# Side-chain swaps in an antibody against a ferredoxin-type protein

The target was a 4Fe-4S ferredoxin-type domain-containing protein from Thermococci: MLKESLCIGCGICAKACPFNAISIFEEEVRKIVFEPAKCGECEYECNDACPTHAIDGKPDDATLLFEYAHCARCGKKLKHVLKEAEYLSKKLESMGEDSQIAYLCDECKRKKIFDVATKYEGYLG

The starting antibody Fv, numbered sequentially along its heavy (H:) and light (L:) chains, with target residues left unprefixed: VH: QVQLVQSGAEVKKPGASVKVSCKAFGYTFTDYDMHWVRQAPGQGLEWVGWISKDNGEARYAQKFQGRVTMTRDTSISTAYMELSRLRSDDTAVYYCARLYDGDYFYFDSWGQGTMVTVSS VL: DIQMTQSPSSVSASVGDRVTIACQASQYINKMLNWYQQRPGKAPQLLIYAASTLQSGVPSRFSGSGSGTDFTLTINSLQPEDFATYYCQQTFHFPYTFGGGTKLEIK

A model of the two together, with the target as the first chain:
Amino acid sequence: MLKESLCIGCGICAKACPFNAISIFEEEVRKIVFEPAKCGECEYECNDACPTHAIDGKPDDATLLFEYAHCARCGKKLKHVLKEAEYLSKKLESMGEDSQIAYLCDECKRKKIFDVATKYEGYLG
Amino acid sequence: QVQLVQSGAEVKKPGASVKVSCKAFGYTFTDYDMHWVRQAPGQGLEWVGWISKDNGEARYAQKFQGRVTMTRDTSISTAYMELSRLRSDDTAVYYCARLYDGDYFYFDSWGQGTMVTVSS
Amino acid sequence: DIQMTQSPSSVSASVGDRVTIACQASQYINKMLNWYQQRPGKAPQLLIYAASTLQSGVPSRFSGSGSGTDFTLTINSLQPEDFATYYCQQTFHFPYTFGGGTKLEIK
């Protein structure tokens, strides 16, 4: 069973599957294809790998599409999809961390960290 | 004390170009991105594009791509927006707006607006 | 592009009334939602950023709430100076789009 509402589009399950029953295609969107007909005898590695527990047993036959996230500061397309950014943002927020960095590219993250350090240094100076 | 002062109203014919200036006062010009927003008479706000504080790179809304150029002169703390091949539906007030990009992003200061009228 | 749908497009109210304005994003935008006030013939001014944080100098009768896709601006005990047009804006990614506006008029 595949609980589509819980899937964040990370694709970790595809890497874990010993029979390649789950495929990832990086196109205009990320496409994840679940082909349970390719399942064999396994230990349900895809279930264990899923960070949101979206897979329970054998997944349903499905094709899921995920939009890439874009940097909120510069607009650059990010490596991860929007639902991954949302998940990371919530996790960071629960830890008391800056959740906005989940929506920034690597360059803009570094600039934000540098800007904070520069302002703090000037305050002490 | 932060203030953005824009150039005066312009009247243009269709097919012409207009260049609007936005001079910054009361802050370090190169610390903030500059955005441009327009408002047709009786209409809402429409984002046109921005110019980066870091390197002067610009990015535009798709409908303006190929017709708009955003530049800056950091020596006089001034941003510019040039819109070419003007049409009557480009008649609007054009605002510059400073982006605050701390924890969250928002326009914390706006210019007074520049009316651009495009008429035959 | 992220579409911002604002409702109502206009509202008539009296001084002292409570008004609520809604804004909906076409996709998830976290808390990256701002509210601006525009008085007739003036440039917009920031009221609220990050969905619920009041800009310095904004009266406490203004409040914002929401996260994700659904947001509200509430004005408690309307004052004469509050009759203006209100715009929501997302800054989640480019283009930074605005709602269609809500014109608040005196009844």
């Amino acid at each position: 069973m595949l609980k589509e509402s819980l899937c964040i589009g990370c694709g970790i399950c595809a890497k874990a599957c010993p029979f390649n029953a789950i495929s990832i295609f990086e196109e205009e969107v990320r496409k994840i294809v679940f082909e349970p007909a390719k399942c064999g005898e396994c230990e349900y590695e895809c279930n264990d790998a899923c960070p949101t527990h979206a897979i329970d047993g054998k997944p349903d036959d499905a094709t899921l599409l995920f939009e890439y996230a874009h940097c909120a500061r510069c607009g650059k397309k990010l490596k991860h999809v929007l639902k991954e950014a949302e998940y990371l943002s919530k996790k960071l927020e629960s830890m008391g961390e800056d959740s906005q960095i989940a929506y920034l590219c690597d360059e803009c993250k570094r600039k934000k960290i540098f800007d904070v350090a520069t302002k703090y240094e000037g305050y002490l100076g | 004390q932060v203030q953005l002062v824009q150039s005066g109203a312009e009247v243009k014919k269709p097919g012409a170009s207009v260049k609007v200036s936005c001079k910054a006062f009361g802050y370090t010009f190169t610390d903030y991105d500059m955005h441009w927003v327009r408002q047709a008479p009786g209409q809402g706000l429409e984002w046109v594009g921005w110019i980066s504080k870091d390197n002067g790179e610009a990015r535009y809304a798709q409908k303006f791509q190929g017709r708009v150029t955003m530049t800056r002169d950091t020596s006089i703390s001034t941003a510019y927006m040039e819109l070419s091949r003007l049409r009557s539906d480009d008649t609007a007030v054009y605002y510059c707006a400073r982006l605050y990009d701390g924890d969250y992003f928002y326009f914390d200061s706006w210019g007074q607006g520049t009316m651009v009228t495009v008429s035959s | 592009d992220i579409q911002m749908t604002q409702s109502p497009s206009s509202v008539s109210a009296s001084v002292g009334d409570r008004v609520t304005i809604a804004c909906q994003a076409s996709q998830y935008i976290n808390k990256m939602l701002n509210w601006y006030q525009q008085r007739p013939g003036k440039a917009p001014q920031l009221l609220i950023y990050a969905a619920s944080t009041l800009q310095s100098g904004v009266p406490s009768r203004f409040s914002g709430s929401g996260s994700g896709t659904d947001f509200t601006l509430t004005i408690n005990s309307l004052q004469p100076e509050d009759f203006a047009t209100y715009y929501c804006q997302q800054t989640f990614h480019f283009p930074y789009t605005f709602g269609g506006g809500t014109k608040l008029e005196i009844k």

Every structure and every effect of a swap was inferred from computer predictions, not measured.

## 1. L:P95→G

Judged against the starting sequence, the L:P95→G candidate's predicted hold on the target was far firmer. Neither residue made steady contact from this CDR-L3 position. Elsewhere, H:D31 and H:Y32 reached K119 and Y120, while light-chain contacts with H70, L82 and S89 disappeared. Glycine may have let the loop settle differently, though the contacts alone did not explain the gain. This candidate became the parent sequence.

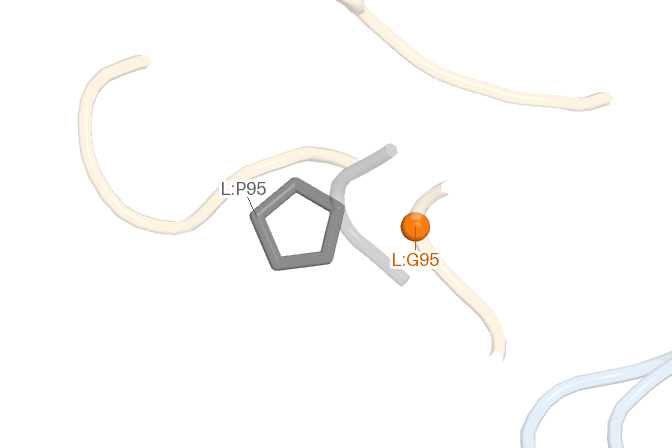
L:P95→G, with the old side chain gray and the new one orange; target residues, otherwise blue, are too distant to appear. Each close-up shows one of several predicted models, with close polar atoms joined by dashes; a bond that most other predictions lack is treated as absent in the text.

## 2. L:Y28→N

Given L:Y28→N, the antibody was predicted to bind worse. In CDR-L1, tyrosine had rested against E86 and K90 and hydrogen-bonded to E93 on a target helix. Asparagine only grazed E93, probably for lack of reach, and the heavy-chain contacts with K119 and Y120 vanished too. Tyrosine stayed.

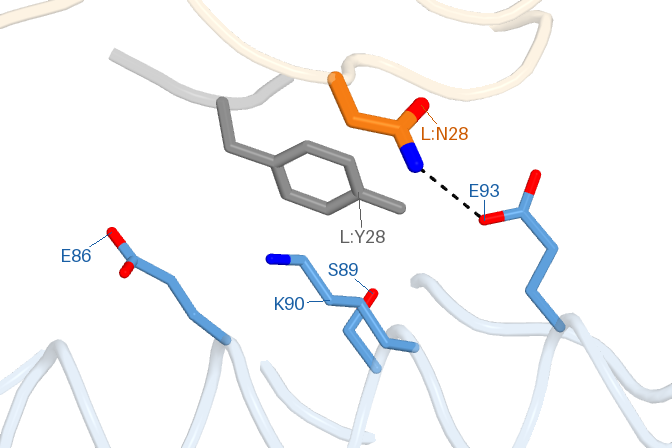
L:Y28→N beside E86, S89, K90 and E93.

## 3. L:F94→L

For L:F94→L, the computed verdict was no real change from the parent sequence. The CDR-L3 phenylalanine had covered the target loop from A72 to G75, whereas leucine met only C74. The pose shifted, and the heavy chain traded contacts at K119 and Y120 for new ones at K111 and I113, perhaps offsetting the loss. The swap was not kept.

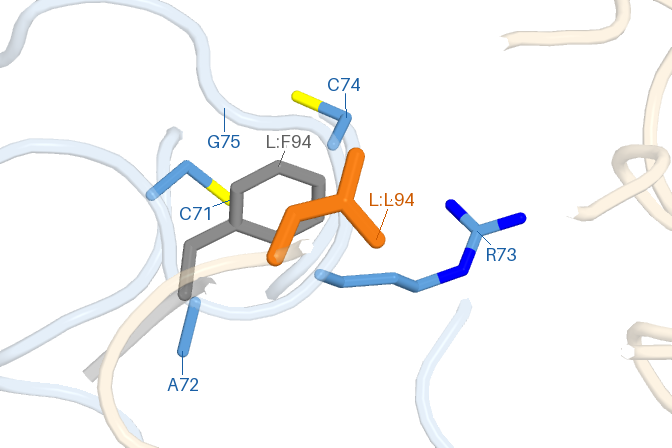
L:F94→L against target residues C71 to G75.

## 4. H:R59→T

The H:R59→T candidate was expected to bind far less avidly than the parent sequence. From CDR-H2, arginine had hydrogen-bonded to the C74 backbone and lain against G75. A short, branched threonine may not span that gap, but the candidate gave no reliable pose to inspect. It was dropped.

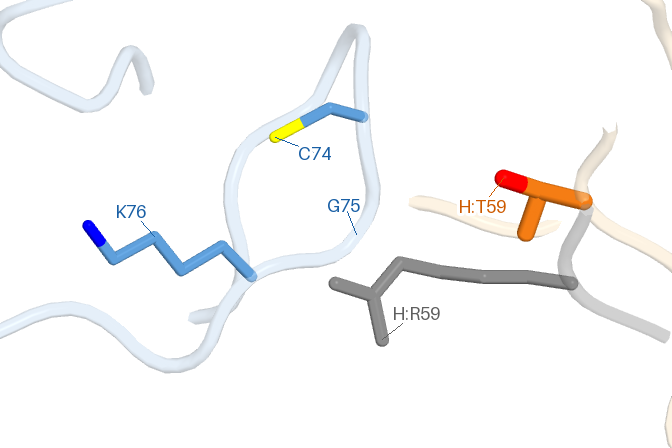
H:R59→T near C74, G75 and K76.

## 5. H:D101→T

The model said H:D101→T strengthened the interface. The CDR-H3 aspartate had formed a salt bridge with R73 and a hydrogen bond with Y120, but it sat near D115, another negative charge. Threonine stayed against R73 and hydrogen-bonded to D115, plausibly turning a repulsion into an attraction. Nearby, H:Y100 gained contact with K119 and H:D103 with V116, although H:K53 lost its salt bridge to D115. The swap joined the parent sequence.

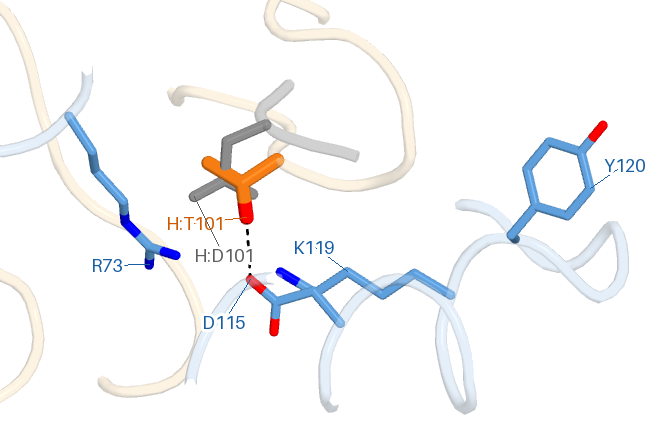
H:D101→T among R73, D115, K119 and Y120.

## 6. L:H93→R

L:H93→R was expected to weaken binding sharply. Arginine preserved this CDR-L3 position's contact with Y103 and added L82. Across the interface, however, H:T101 lost its bond to D115, and H:Y32 and H:Y100 left K119. Accommodating the longer, charged side chain may have disturbed the heavy chain's fit. Histidine remained.

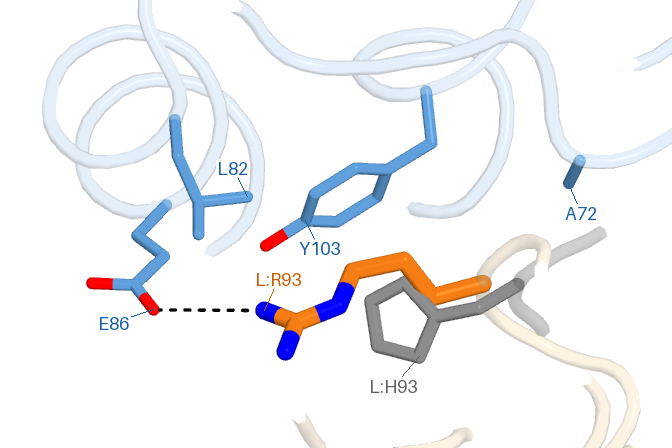
L:H93→R with A72, L82, E86 and Y103.

## 7. H:R59→M

Compared with the parent sequence, H:R59→M gave a modelled grip neither firmer nor looser. Methionine gave up the hydrogen bond to the C74 backbone but nestled against C74 and G75. This suggested that a long, flexible side chain mattered more here than charge. The parent sequence kept arginine.

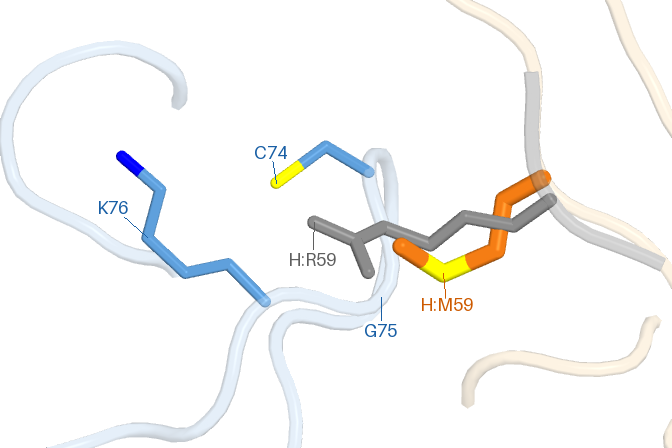
H:R59→M alongside C74, G75 and K76.

## 8. H:D33→H

With H:D33→H, the antibody was predicted to bind far worse. The CDR-H1 aspartate had formed a salt bridge with R73, which histidine has no negative charge to reproduce. That loss was a plausible cause, though the candidate could not be placed on the target with confidence. It was set aside.

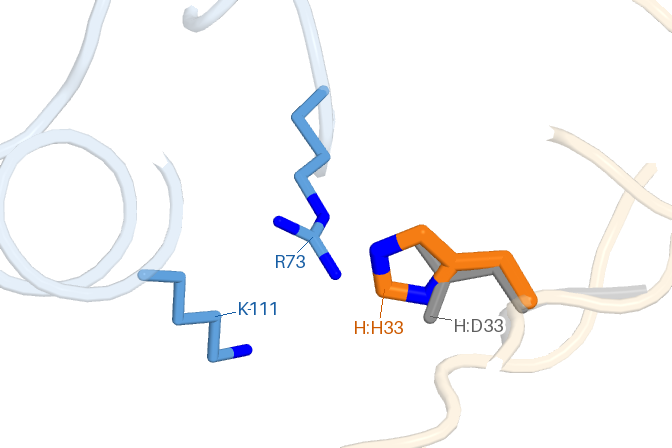
H:D33→H laid onto the parent sequence's pose, near R73 and K111.

## 9. H:R59→F

H:R59→F came out as a predicted step back from the parent sequence. The ring touched C74 and K76 but lacked arginine's backbone hydrogen bond and its contact with G75. New bonds from H:W50 to the R73 backbone and L:F94 to the A72 backbone evidently did not compensate. A rigid ring may follow this loop less well than arginine or methionine, and the swap was discarded.

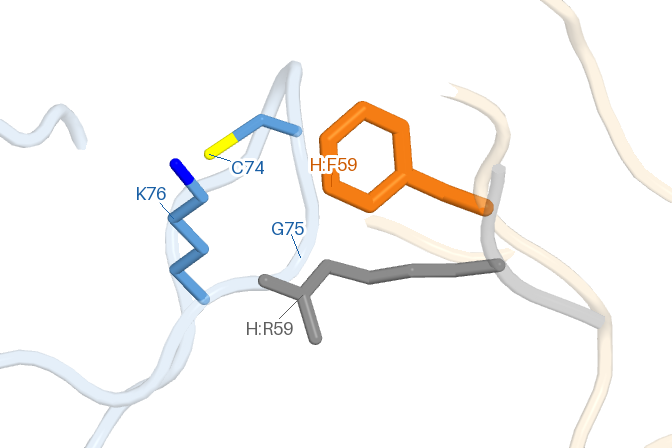
H:R59→F next to C74, G75 and K76.

## 10. L:N30→K

The L:N30→K candidate was expected to bind much less tightly than the parent sequence. In CDR-L1, asparagine had hydrogen-bonded to S99. Lysine leaned on E93 instead, without forming a salt bridge, while CDR-H3 lost contacts with K112 and V116. The site seemed better suited to a short polar group, and asparagine stayed.

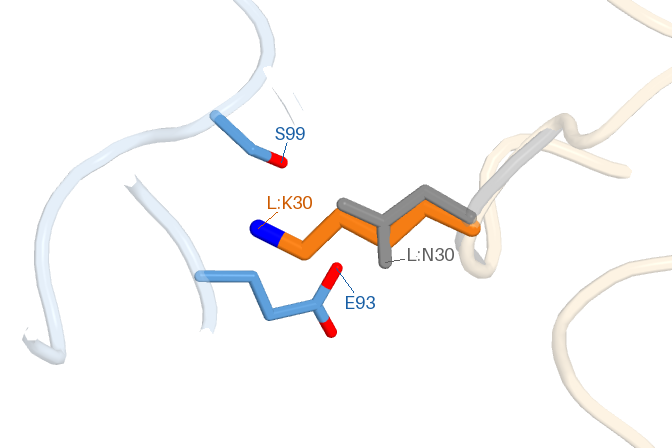
L:N30→K with E93 and S99.

## 11. H:F105→V

According to the model, H:F105→V greatly weakened the interface. The CDR-H3 ring had pressed against Q100 and K112, whereas valine made no lasting contact. The H:D33 salt bridge to R73 and the H:T101 bond to D115 also went, suggesting that the ring helped seat the heavy chain. Phenylalanine was retained.

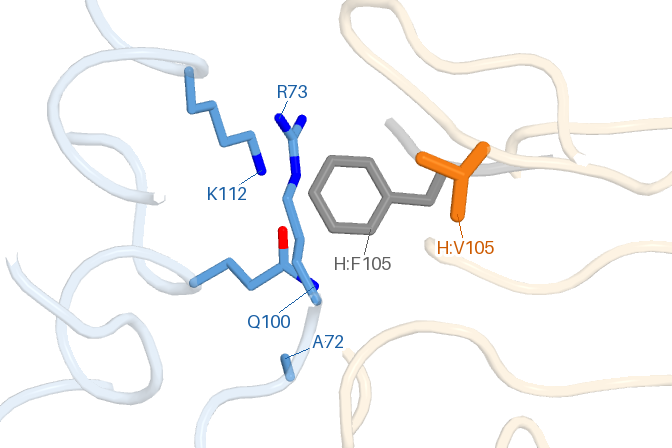
H:F105→V amid A72, R73, Q100 and K112.

## 12. L:M32→Y

L:M32→Y was expected to improve binding. Methionine in CDR-L1 had touched only Q100. Tyrosine kept that contact and added hydrogen bonds to D98 and K112. A ring tipped with a hydroxyl probably suited this polar patch because it offered both surface and hydrogen bonding. The swap was carried into the parent sequence.

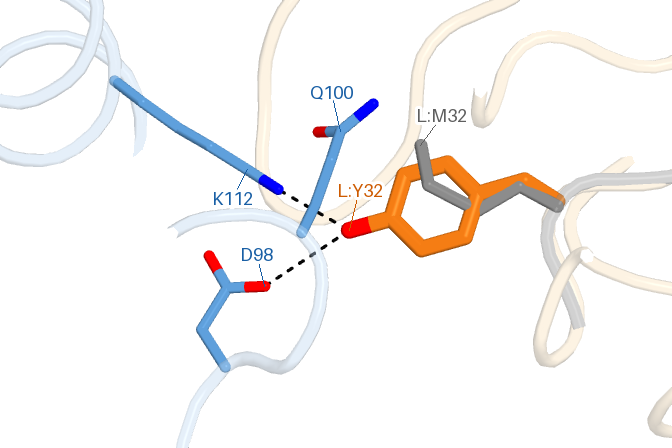
L:M32→Y beside D98, Q100 and K112.

## 13. H:D33→Q

Against the updated parent sequence, the predicted hold of H:D33→Q was far looser. Glutamine replaced the salt bridge to R73 with a hydrogen bond to that residue's backbone, and contacts with K76 and K119 were lost elsewhere. Together with the histidine result, this pointed to a need for negative charge. Aspartate stayed.

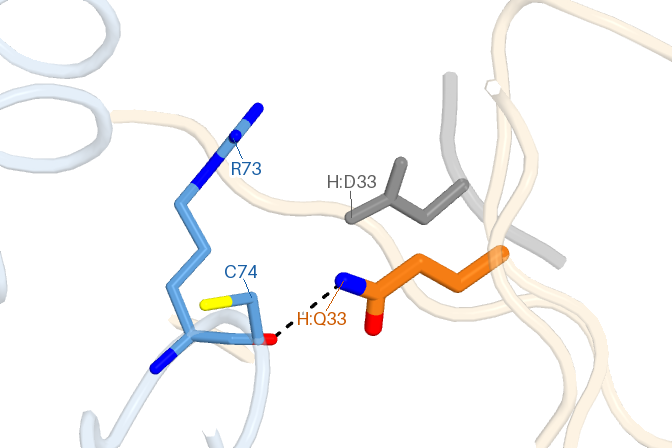
H:D33→Q near R73 and C74.

## 14. H:T101→I

Given H:T101→I, the antibody was predicted to bind much worse. Isoleucine still lay against R73 but had no hydroxyl to offer D115, and H:F105 slipped off R73 and K112. Of the three residues seen here, only threonine was both polar and uncharged, which may explain its advantage beside an acid. It was retained.

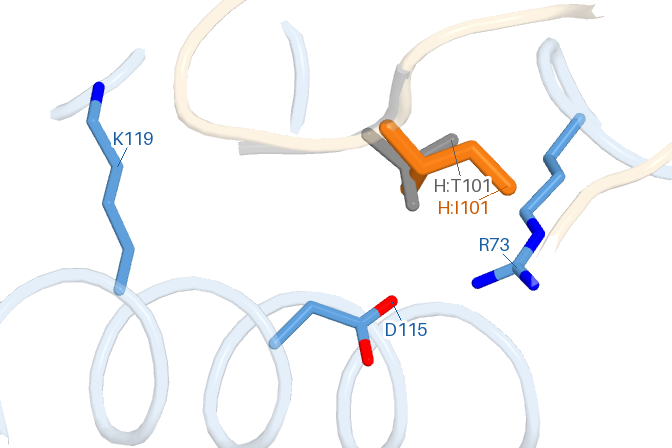
H:T101→I with R73, D115 and K119.

## 15. H:S52→D

The computed verdict on H:S52→D was a regression from the parent sequence. The CDR-H2 serine had merely brushed K111, while aspartate formed a salt bridge with it, and H:K53 gained another with D115. However, H:R59 left K76 and H:F105 left R73. These mixed changes did not clearly explain the decline. The swap was dropped.

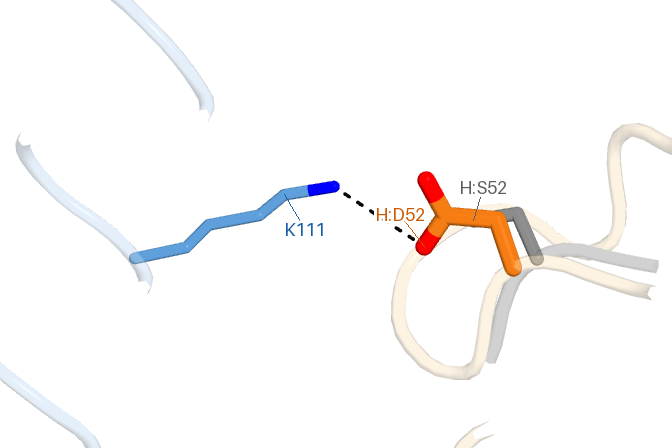
H:S52→D next to K111.

## 16. H:F105→Y

The H:F105→Y candidate was expected to bind about as well as the parent sequence. Both rings met R73, Q100 and K112, and the hydroxyl added no new bond. Set beside the valine result, this suggested that aromatic bulk was what counted. The parent sequence was unchanged.

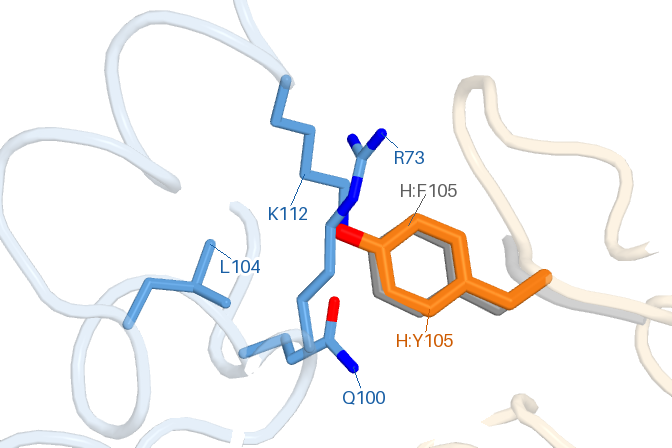
H:F105→Y among R73, Q100, L104 and K112.

## 17. H:D54→Y

The model indicated that H:D54→Y weakened the interface. The CDR-H2 aspartate had formed a salt bridge with K111 despite lying near the negatively charged E107. Tyrosine simply rested on K111. Losing the charge pair apparently outweighed both relief from that repulsion and a regained bridge between H:K53 and D115. Aspartate was kept.

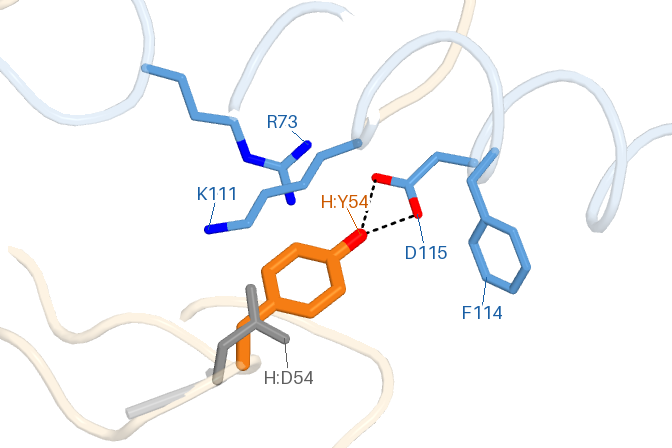
H:D54→Y with R73, K111, F114 and D115.

## What the predictions favored

The best design combined L:P95→G, H:D101→T and L:M32→Y. It ranked far above the start, and its predicted interface was moderately confident.

Its sequence: VH: QVQLVQSGAEVKKPGASVKVSCKAFGYTFTDYDMHWVRQAPGQGLEWVGWISKDNGEARYAQKFQGRVTMTRDTSISTAYMELSRLRSDDTAVYYCARLYTGDYFYFDSWGQGTMVTVSS VL: DIQMTQSPSSVSASVGDRVTIACQASQYINKYLNWYQQRPGKAPQLLIYAASTLQSGVPSRFSGSGSGTDFTLTINSLQPEDFATYYCQQTFHFGYTFGGGTKLEIK

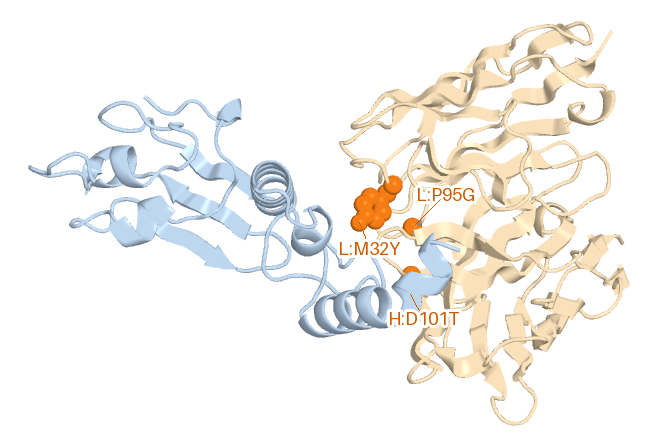
The final complex, with the target pale blue, the antibody pale orange and side chains that differ from the start as orange spheres.

Around the target loop from A72 to K76, the predictions favored an acid at H:33 to pair with R73, and a long, flexible arginine or methionine at H:59. Either phenylalanine or leucine served at L:94.

Along the helical surface from K111 to D115, they favored aspartate at H:54 for K111, neutral, polar threonine at H:101 for D115, and an aromatic ring at H:105 against R73, Q100 and K112. On the light chain, they preferred tyrosine at L:32 to link D98 and K112, tyrosine at L:28 to reach E93, asparagine at L:30 for S99, and glycine over proline at L:95, despite its lack of steady contact.

They argued against shrinking the rings at L:28 and H:105, removing the acids at H:33 and H:54, and using threonine or phenylalanine at H:59 or isoleucine at H:101. Added charge also fared poorly at L:30, L:93 and H:52, even where it created a salt bridge.